The starting design is a 63-residue minibinder, two helices joined by a loop, lying along a mostly helical surface of its target, an antitoxin SocA-like Panacea domain-containing protein from Lactobacillales.

Target sequence: MPKLKQLANYLVYSYENHTAARFGDNELKLQMLLYFAQRECLALVGEPLFEENFEGWEEGPVLPELHFFFEEDYDPFEPLEMKKLTEREQFILDRTVFAYGQYEGWYLSESARRETSWRKSRTGLAPAAAGPNLLELGDIREDAKKVRLYDTVFDVYLDELEEFEGEVLKP

Starting binder: HLSKKEKKKIKRKIEDLFEQYPDASREFARAEDDDDEEFNNRMKKKISDLEEQIPAAVAELAQ

Structure prediction before any mutation:
């Protein structure tokens, strides 16, 4: 558990450091970025970044260990201690911010909910049901295989290629 | 305005960068020695340079 809190704190630090903007009290965005960080680690390394399991909540994949109770003063985070994280852990989190940090939490939520791992965790549940079904690590691993590392980071590239492709196809 | 030959050259550059970027990222992420400062700095710079070159090449193609 202490490692997961340090990973989450580093993710926030990385976001604020790279964007010069405050992350704020944005649990939805934090949870979604952690899902994509786990998927990134599986894509790059073949092993999970952390051992905790996501649950398939209505809004997307959620780590209950990091879920805040808004009616209570609860701080799930310890101070960030950079020495507790390896260069590889920091790299994966930095790349996750680079790839996904530009998006609002609701957009990331929609993106995560399109993935097989979340959708299978919701099978048999009503749309608004609060189910405790887990995302299976194997399903997240399969989702990781479908991702090209640059697709979401370089959306401008895709637009430019579409314009250029039209020129090539017209003699 | 770019010629057909110049655009084809830039497209090949972009394709090459898109091949290099995941390869470099995996090489760094999978390395076992977290304390190899020289290797770590070299790989981080290589990956950072790739992250700059891709948008630049796309912008060049869009001229």
């Amino acid at each position: 558990m202490p490692k997961l809190k340090q990973l989450a704190n580093y993710l926030v630090y990385s976001y604020e450091n790279h964007t010069a903007a405050r992350f704020g009290d944005n649990e939805l965005k934090l949870q979604m970025l952690l899902y994509f960080a786990q998927r990134e680690c599986l894509a790059l390394v073949g092993e999970p970044l952390f051992e905790e399991n996501f649950e398939g909540w209505e809004e997307g994949p959620v780590l209950p260990e990091l879920h805040f109770f808004f009616e209570e003063d609860y701080d799930p985070f310890e101070p960030l201690e950079m020495k507790k994280l390896t260069e590889r852990e920091q790299f994966i989190l930095d790349r996750t911010v680079f790839a996904y940090g530009q998006y609002e939490g609701w957009y990331l939520s929609e993106s995560a909910r399109r993935e097989t791992s979340w959708r299978k965790s919701r099978t048999g549940l009503a749309p608004a049901a609060a189910g405790p079904n887990l995302l299976e690590l194997g399903d997240i691993r399969e989702d990781a295989k479908k991702v090209r590392l640059y697709d979401t980071v370089f959306d401008v590239y895709l637009d430019e290629l579409e314009e250029f492709e039209g020129e090539v196809l017209k003699p | 305005h770019l010629s057909k030959k110049e655009k084809k050259k830039i497209k090949r550059k972009i394709e090459d960068l898109f091949e290099q970027y995941p390869d470099a990222s995996r090489e760094f992420a999978r390395a076992e020695d977290d304390d190899d400062e020289e290797f770590n700095n070299r790989m981080k710079k290589k990956i950072s340079d790739l992250e700059e070159q891709i948008p630049a090449a796309v912008a060049e193609l869009a001229q």

The binder's loop and nearby residues gather around the target's Glu87 and Arg88. Its first helix runs past the target's Leu44 and Phe91 toward Leu149, Tyr150 and Phe154, while its second meets the target's Arg95, Phe98 and Tyr157. All structures and effects here come from comparing computer predictions, and none is measured. Each trial mutates the parent, the best binder so far.

The first trial, N40D, ranks far lower than the parent. Asn40, in the second helix, hydrogen-bonds to the target's Arg88. Aspartate might seem a natural partner for arginine, yet the variant cannot be placed reliably. One possibility is that another charge sits poorly near the binder's acidic loop.

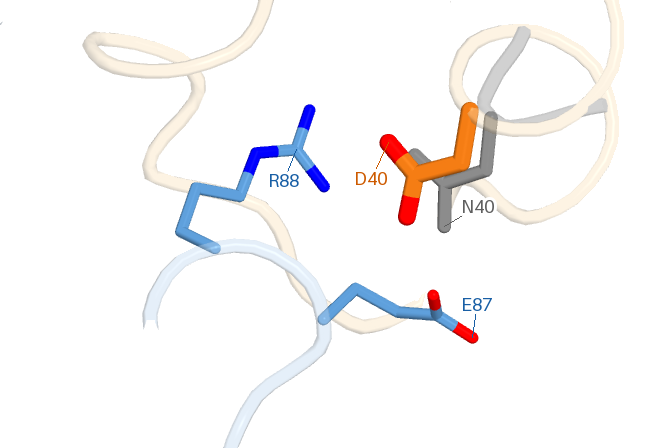
N40D near the target's Glu87 and Arg88, overlaid on the parent's pose, with the old side chain gray, the new one orange and target residues blue. Dashes in these pictures mark polar contacts in a single prediction; the text follows the consensus of the predictions, so the two can differ.

D34E/V58Q is predicted to be very damaging, leaving the binder's position uncertain. In the parent's loop, Asp34 touches the target's Thr86, hydrogen-bonds to the backbone of Glu87 and Arg88, and forms a salt bridge with Arg88. Val58, in the second helix, rests against the target's Tyr157. A longer acid could miss those bonds, or a polar glutamine could suit the ring poorly.

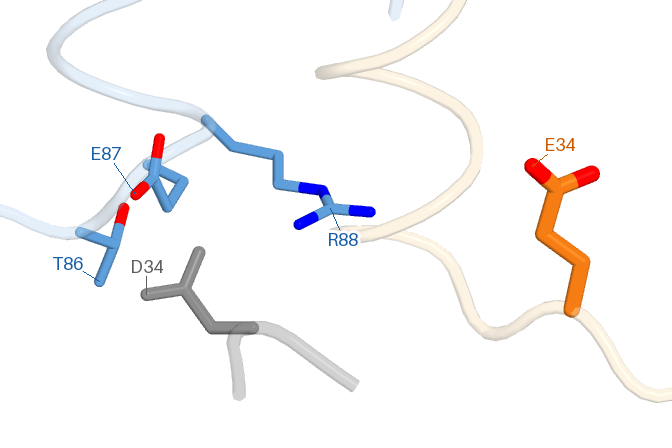
D34E overlaid on the parent's pose, with the target's Thr86, Glu87 and Arg88.

For Y21L/A31V, the predicted effect is strongly negative, and no dependable complex emerges. Tyr21, in the first helix, meets the target's Leu149, and the backbone of loop residue Ala31 bonds to the target's Arg88. Leucine gives up a ring and valine may crowd the loop, but their effects cannot be separated.

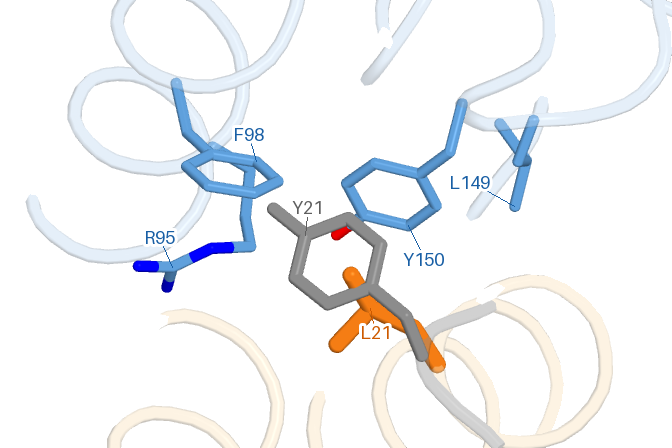
Y21L with the target's Arg95, Phe98, Leu149 and Tyr150.

S25N/F28W is computed to be highly unfavorable. Both original residues sit in the first helix against the target's Phe91, and Phe28 also engages the target's Arg88 through close contact and a backbone hydrogen bond. The variant has no trustworthy placement, perhaps because this patch lacks room for larger side chains.

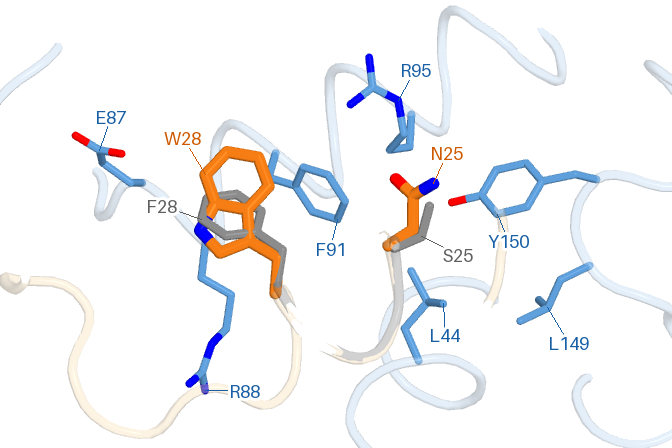
S25N/F28W among target residues including Leu44, Arg88, Phe91 and Arg95.

With K11W/I54W, the design ranks much lower. Lys11, in the first helix, lies against the target's Phe164, whereas Ile54, in the second, has no consistent partner. Tryptophans offer plenty of hydrophobic surface, but here they yield no reliable arrangement, and the old contacts do not reveal why.

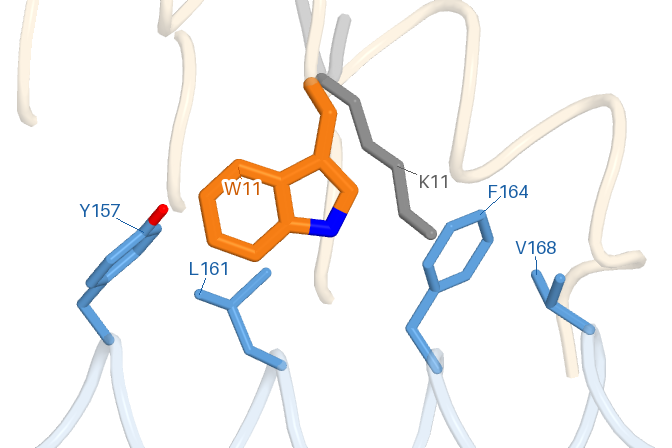
K11W overlaid on the parent's pose, near the target's Tyr157, Leu161 and Phe164.

V58F is predicted to do heavy damage. Compact Val58 sits against the target's Tyr157, and with phenylalanine in its place the complex becomes uncertain. The prospect of pairing aromatic rings is apparently not enough when the new ring has to fit.

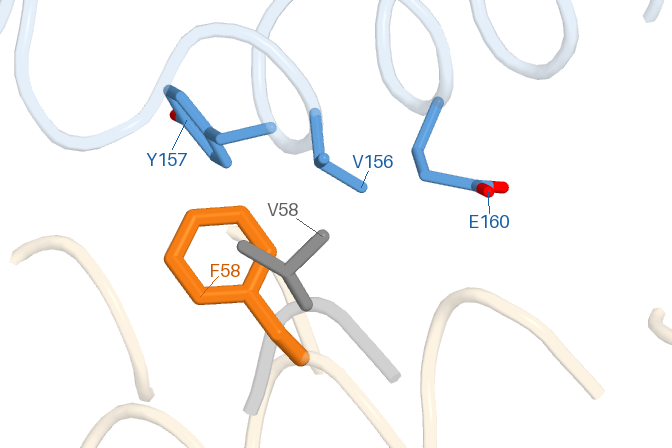
V58F overlaid on the parent's pose, beside the target's Val156, Tyr157 and Glu160.

R26E is predicted to be tolerated, ranking about level with the parent. Arg26, in the first helix, leans on the target's Leu44, which glutamate only grazes. Neither that contact nor the positive charge seems essential, though the parent stays unchanged.

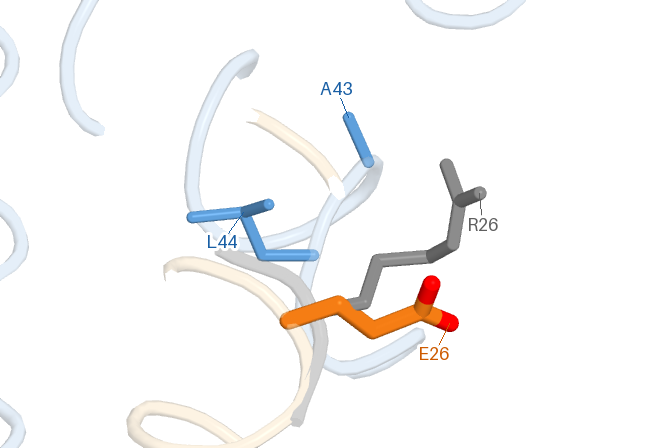
R26E next to the target's Ala43 and Leu44.

The computed effect of P55D is roughly neutral, and it is not carried forward. Pro55, in the second helix, has no lasting target contact, and aspartate just brushes the target's Phe98. The binder's Tyr21 and Val58 gain contacts with the target's Phe98 and Phe154, respectively, while Lys11 and Pro22 lose theirs with its Phe164 and Leu149. These changes may offset each other.

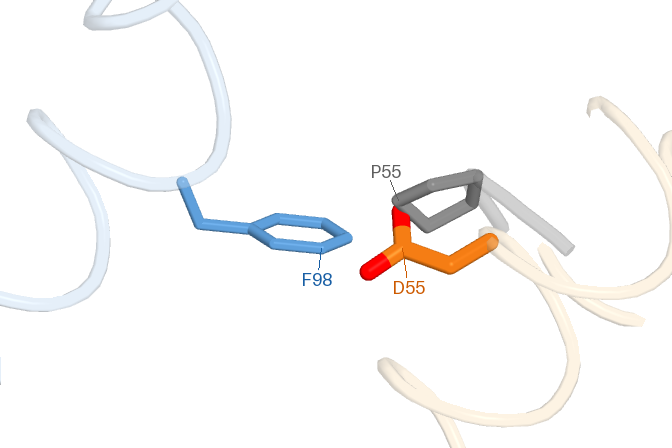
P55D near the target's Phe98, with the parent overlaid on the variant's pose.

P22N ranks far higher and becomes the parent. Pro22, in the first helix, touches the target's Leu149, whereas asparagine hydrogen-bonds to the target's Arg95. The binder shifts, bringing Ile14 and Glu15 against the target's Tyr150 and Phe18 against its Leu149. The new bond probably helps, as may restoring the backbone NH that proline denies a helix.

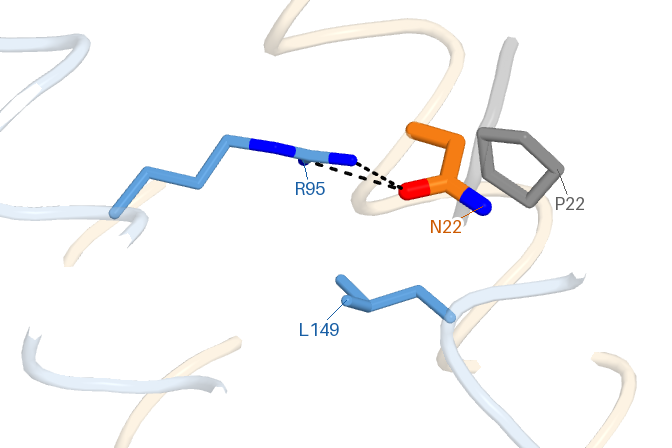
P22N with the target's Arg95 and Leu149.

E51D is computed to be strongly unfavorable. In the new parent, Glu51 of the second helix rests against the target's Phe98. The shorter aspartate instead forms a salt bridge with the target's Arg95, which the binder's Tyr21 now also hydrogen-bonds. However, the binder moves, and Ile14, Glu15 and Phe18 lose their recent gains on the target's Tyr150 and Leu149. The polar additions seem a poor trade for that packing.

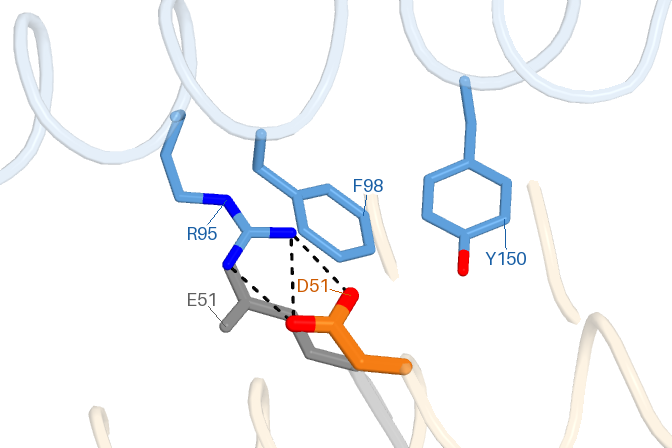
E51D with the target's Arg95, Phe98 and Tyr150.

The predicted effect of S25D/R26W is sharply negative, with no credible placement for the variant. The parent's Ser25 nestles against the target's Leu44 and Phe91 and hydrogen-bonds to its Arg95, while Arg26 also touches that leucine. Burying a charge at the serine's site could be costly, although the bulky tryptophan may also be responsible.

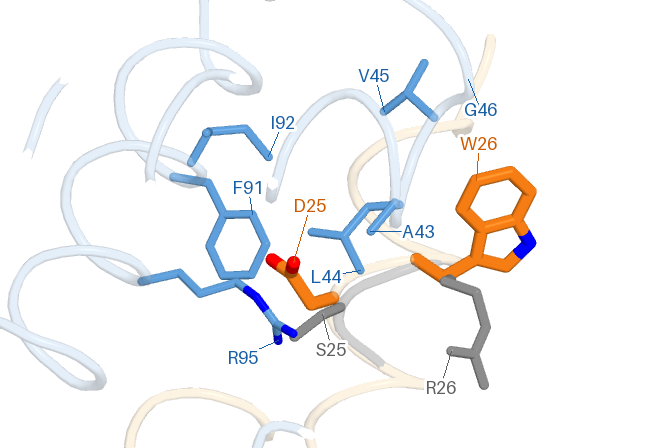
S25D/R26W overlaid on the parent's pose, near target residues including Leu44, Phe91 and Arg95.

E32W ranks far below the parent. Glu32, in the loop, has no regular target partner, while tryptophan reaches the target's Thr86, Glu87 and Arg88. Meanwhile the binder's Asp34 loses its packing against the target's Thr86 and Glu87, and Val58 leaves the target's Tyr157. The ring appears to win its contacts by displacing better ones.

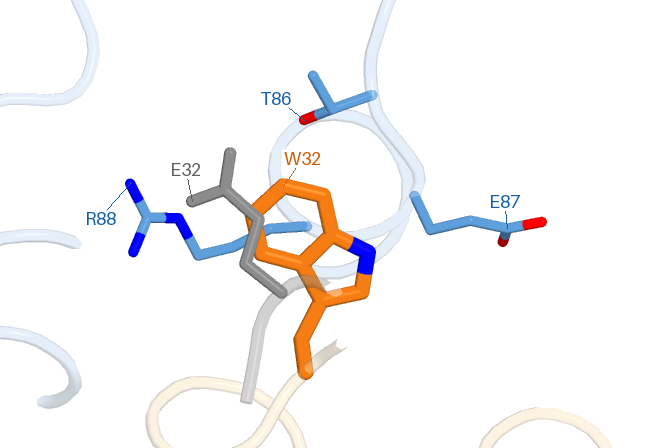
E32W beside the target's Thr86, Glu87 and Arg88.

I14F/R30W is predicted to be severely damaging, and where the variant sits is unclear. In the first helix, Ile14 contacts the target's Tyr150 and Arg30 hydrogen-bonds to the backbone of its Leu44. Either added bulk or the loss of arginine's long polar reach could be the cause.

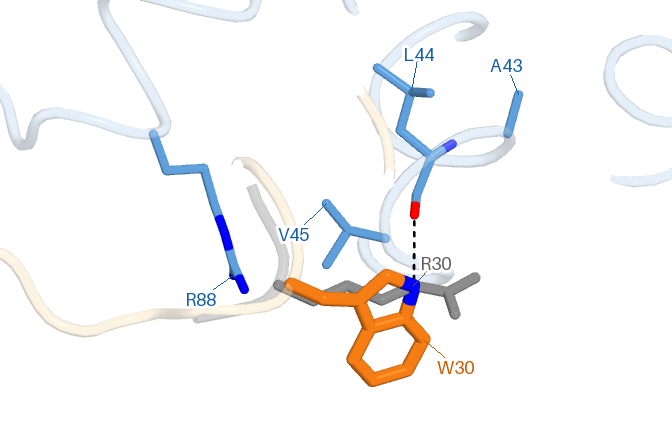
R30W near the target's Ala43, Leu44, Val45 and Arg88.

F18Y/P55R is predicted to be advantageous, and both mutations join the parent. Phe18 contacts the target's Leu149, Tyr150, Val153 and Phe154; tyrosine keeps the first two and trades the others for Phe98. Arg55 meets the target's Phe98, as Pro55 does in this parent. Elsewhere, the binder's Glu15 reaches the target's Phe154, Tyr21 meets its Arg95, and Asp34 gains a bond to the backbone of its Arg88, though Ile14 leaves its Tyr150. The repositioned ring or a more regular second helix could explain the gain.

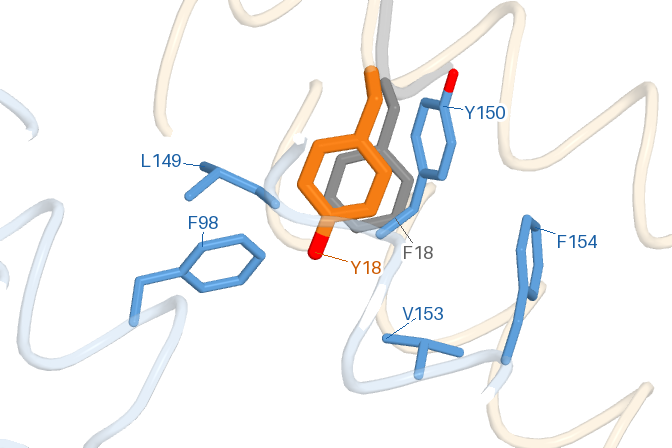
F18Y with the target's Phe98, Leu149, Tyr150, Val153 and Phe154.

F28H ranks lower. Histidine keeps Phe28's contact with the target's Phe91 but loses its hold on the target's Arg88. That arginine now bonds to the binder's Ala29 and Glu32, giving up hydrogen bonds with Ala31 and Asp34. Ala29 also leaves the target's Leu44, and Glu32 approaches the target's like-charged Glu47. The smaller, more polar ring seems less able to keep this region organized.

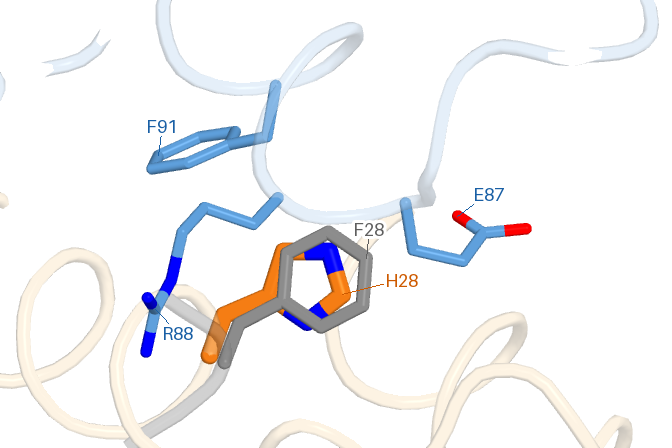
F28H with the target's Glu87, Arg88 and Phe91.

For S25A/A31G, the predicted effect is strongly negative. Alanine preserves Ser25's packing against the target's Leu44 and Phe91 but has no hydroxyl for its Arg95. Glycine, which may loosen the loop, scarcely reaches the target's Arg88, where Ala31 makes a backbone bond. The binder's Arg26 also loses the target's Leu44, and Asp34 its bond to the Arg88 backbone. Either mutation could contribute.

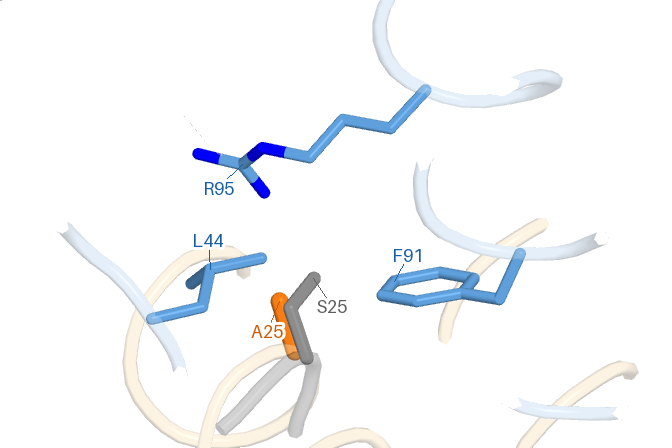
S25A with the target's Leu44, Phe91 and Arg95.

The best design overall carries F18Y/P22N/P55R. It ranks far above the start and has a confidently predicted interface.

Final binder: HLSKKEKKKIKRKIEDLYEQYNDASREFARAEDDDDEEFNNRMKKKISDLEEQIRAAVAELAQ

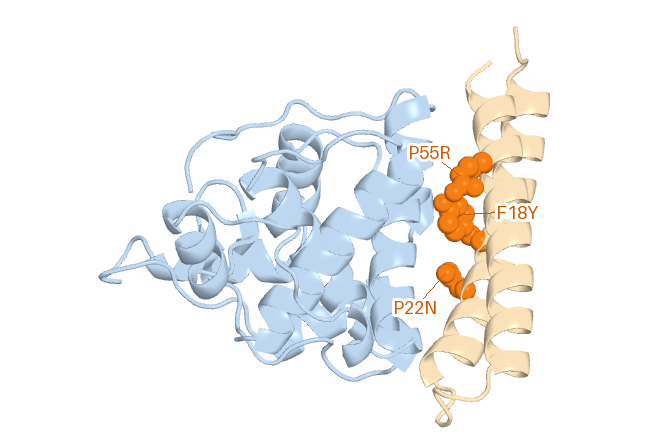
The final complex, with the target pale blue, the binder pale orange and side chains that differ from the start shown as orange spheres.

On this target, the predictions favor keeping the network around its Glu87 and Arg88: a short acid at binder position 34, a neutral amide at 40, phenylalanine at 28 and probably alanine at 31. Near the target's Phe91 and Arg95, they favor asparagine over proline at binder position 22, the clearest single gain, and probably a small hydroxyl side chain at 25.

Along the target's hydrophobic stretch from Phe98 to Tyr157, the preferred binder has glutamate's reach at 51, compact valine at 58, and tyrosine at 18 with arginine at 55, a pair tested only together. Position 26 appears more forgiving, at least of glutamate. The predictions discourage large rings at binder positions 32 and 58, aspartate at 40 or 51, and new contacts or salt bridges that come at the expense of the existing fit.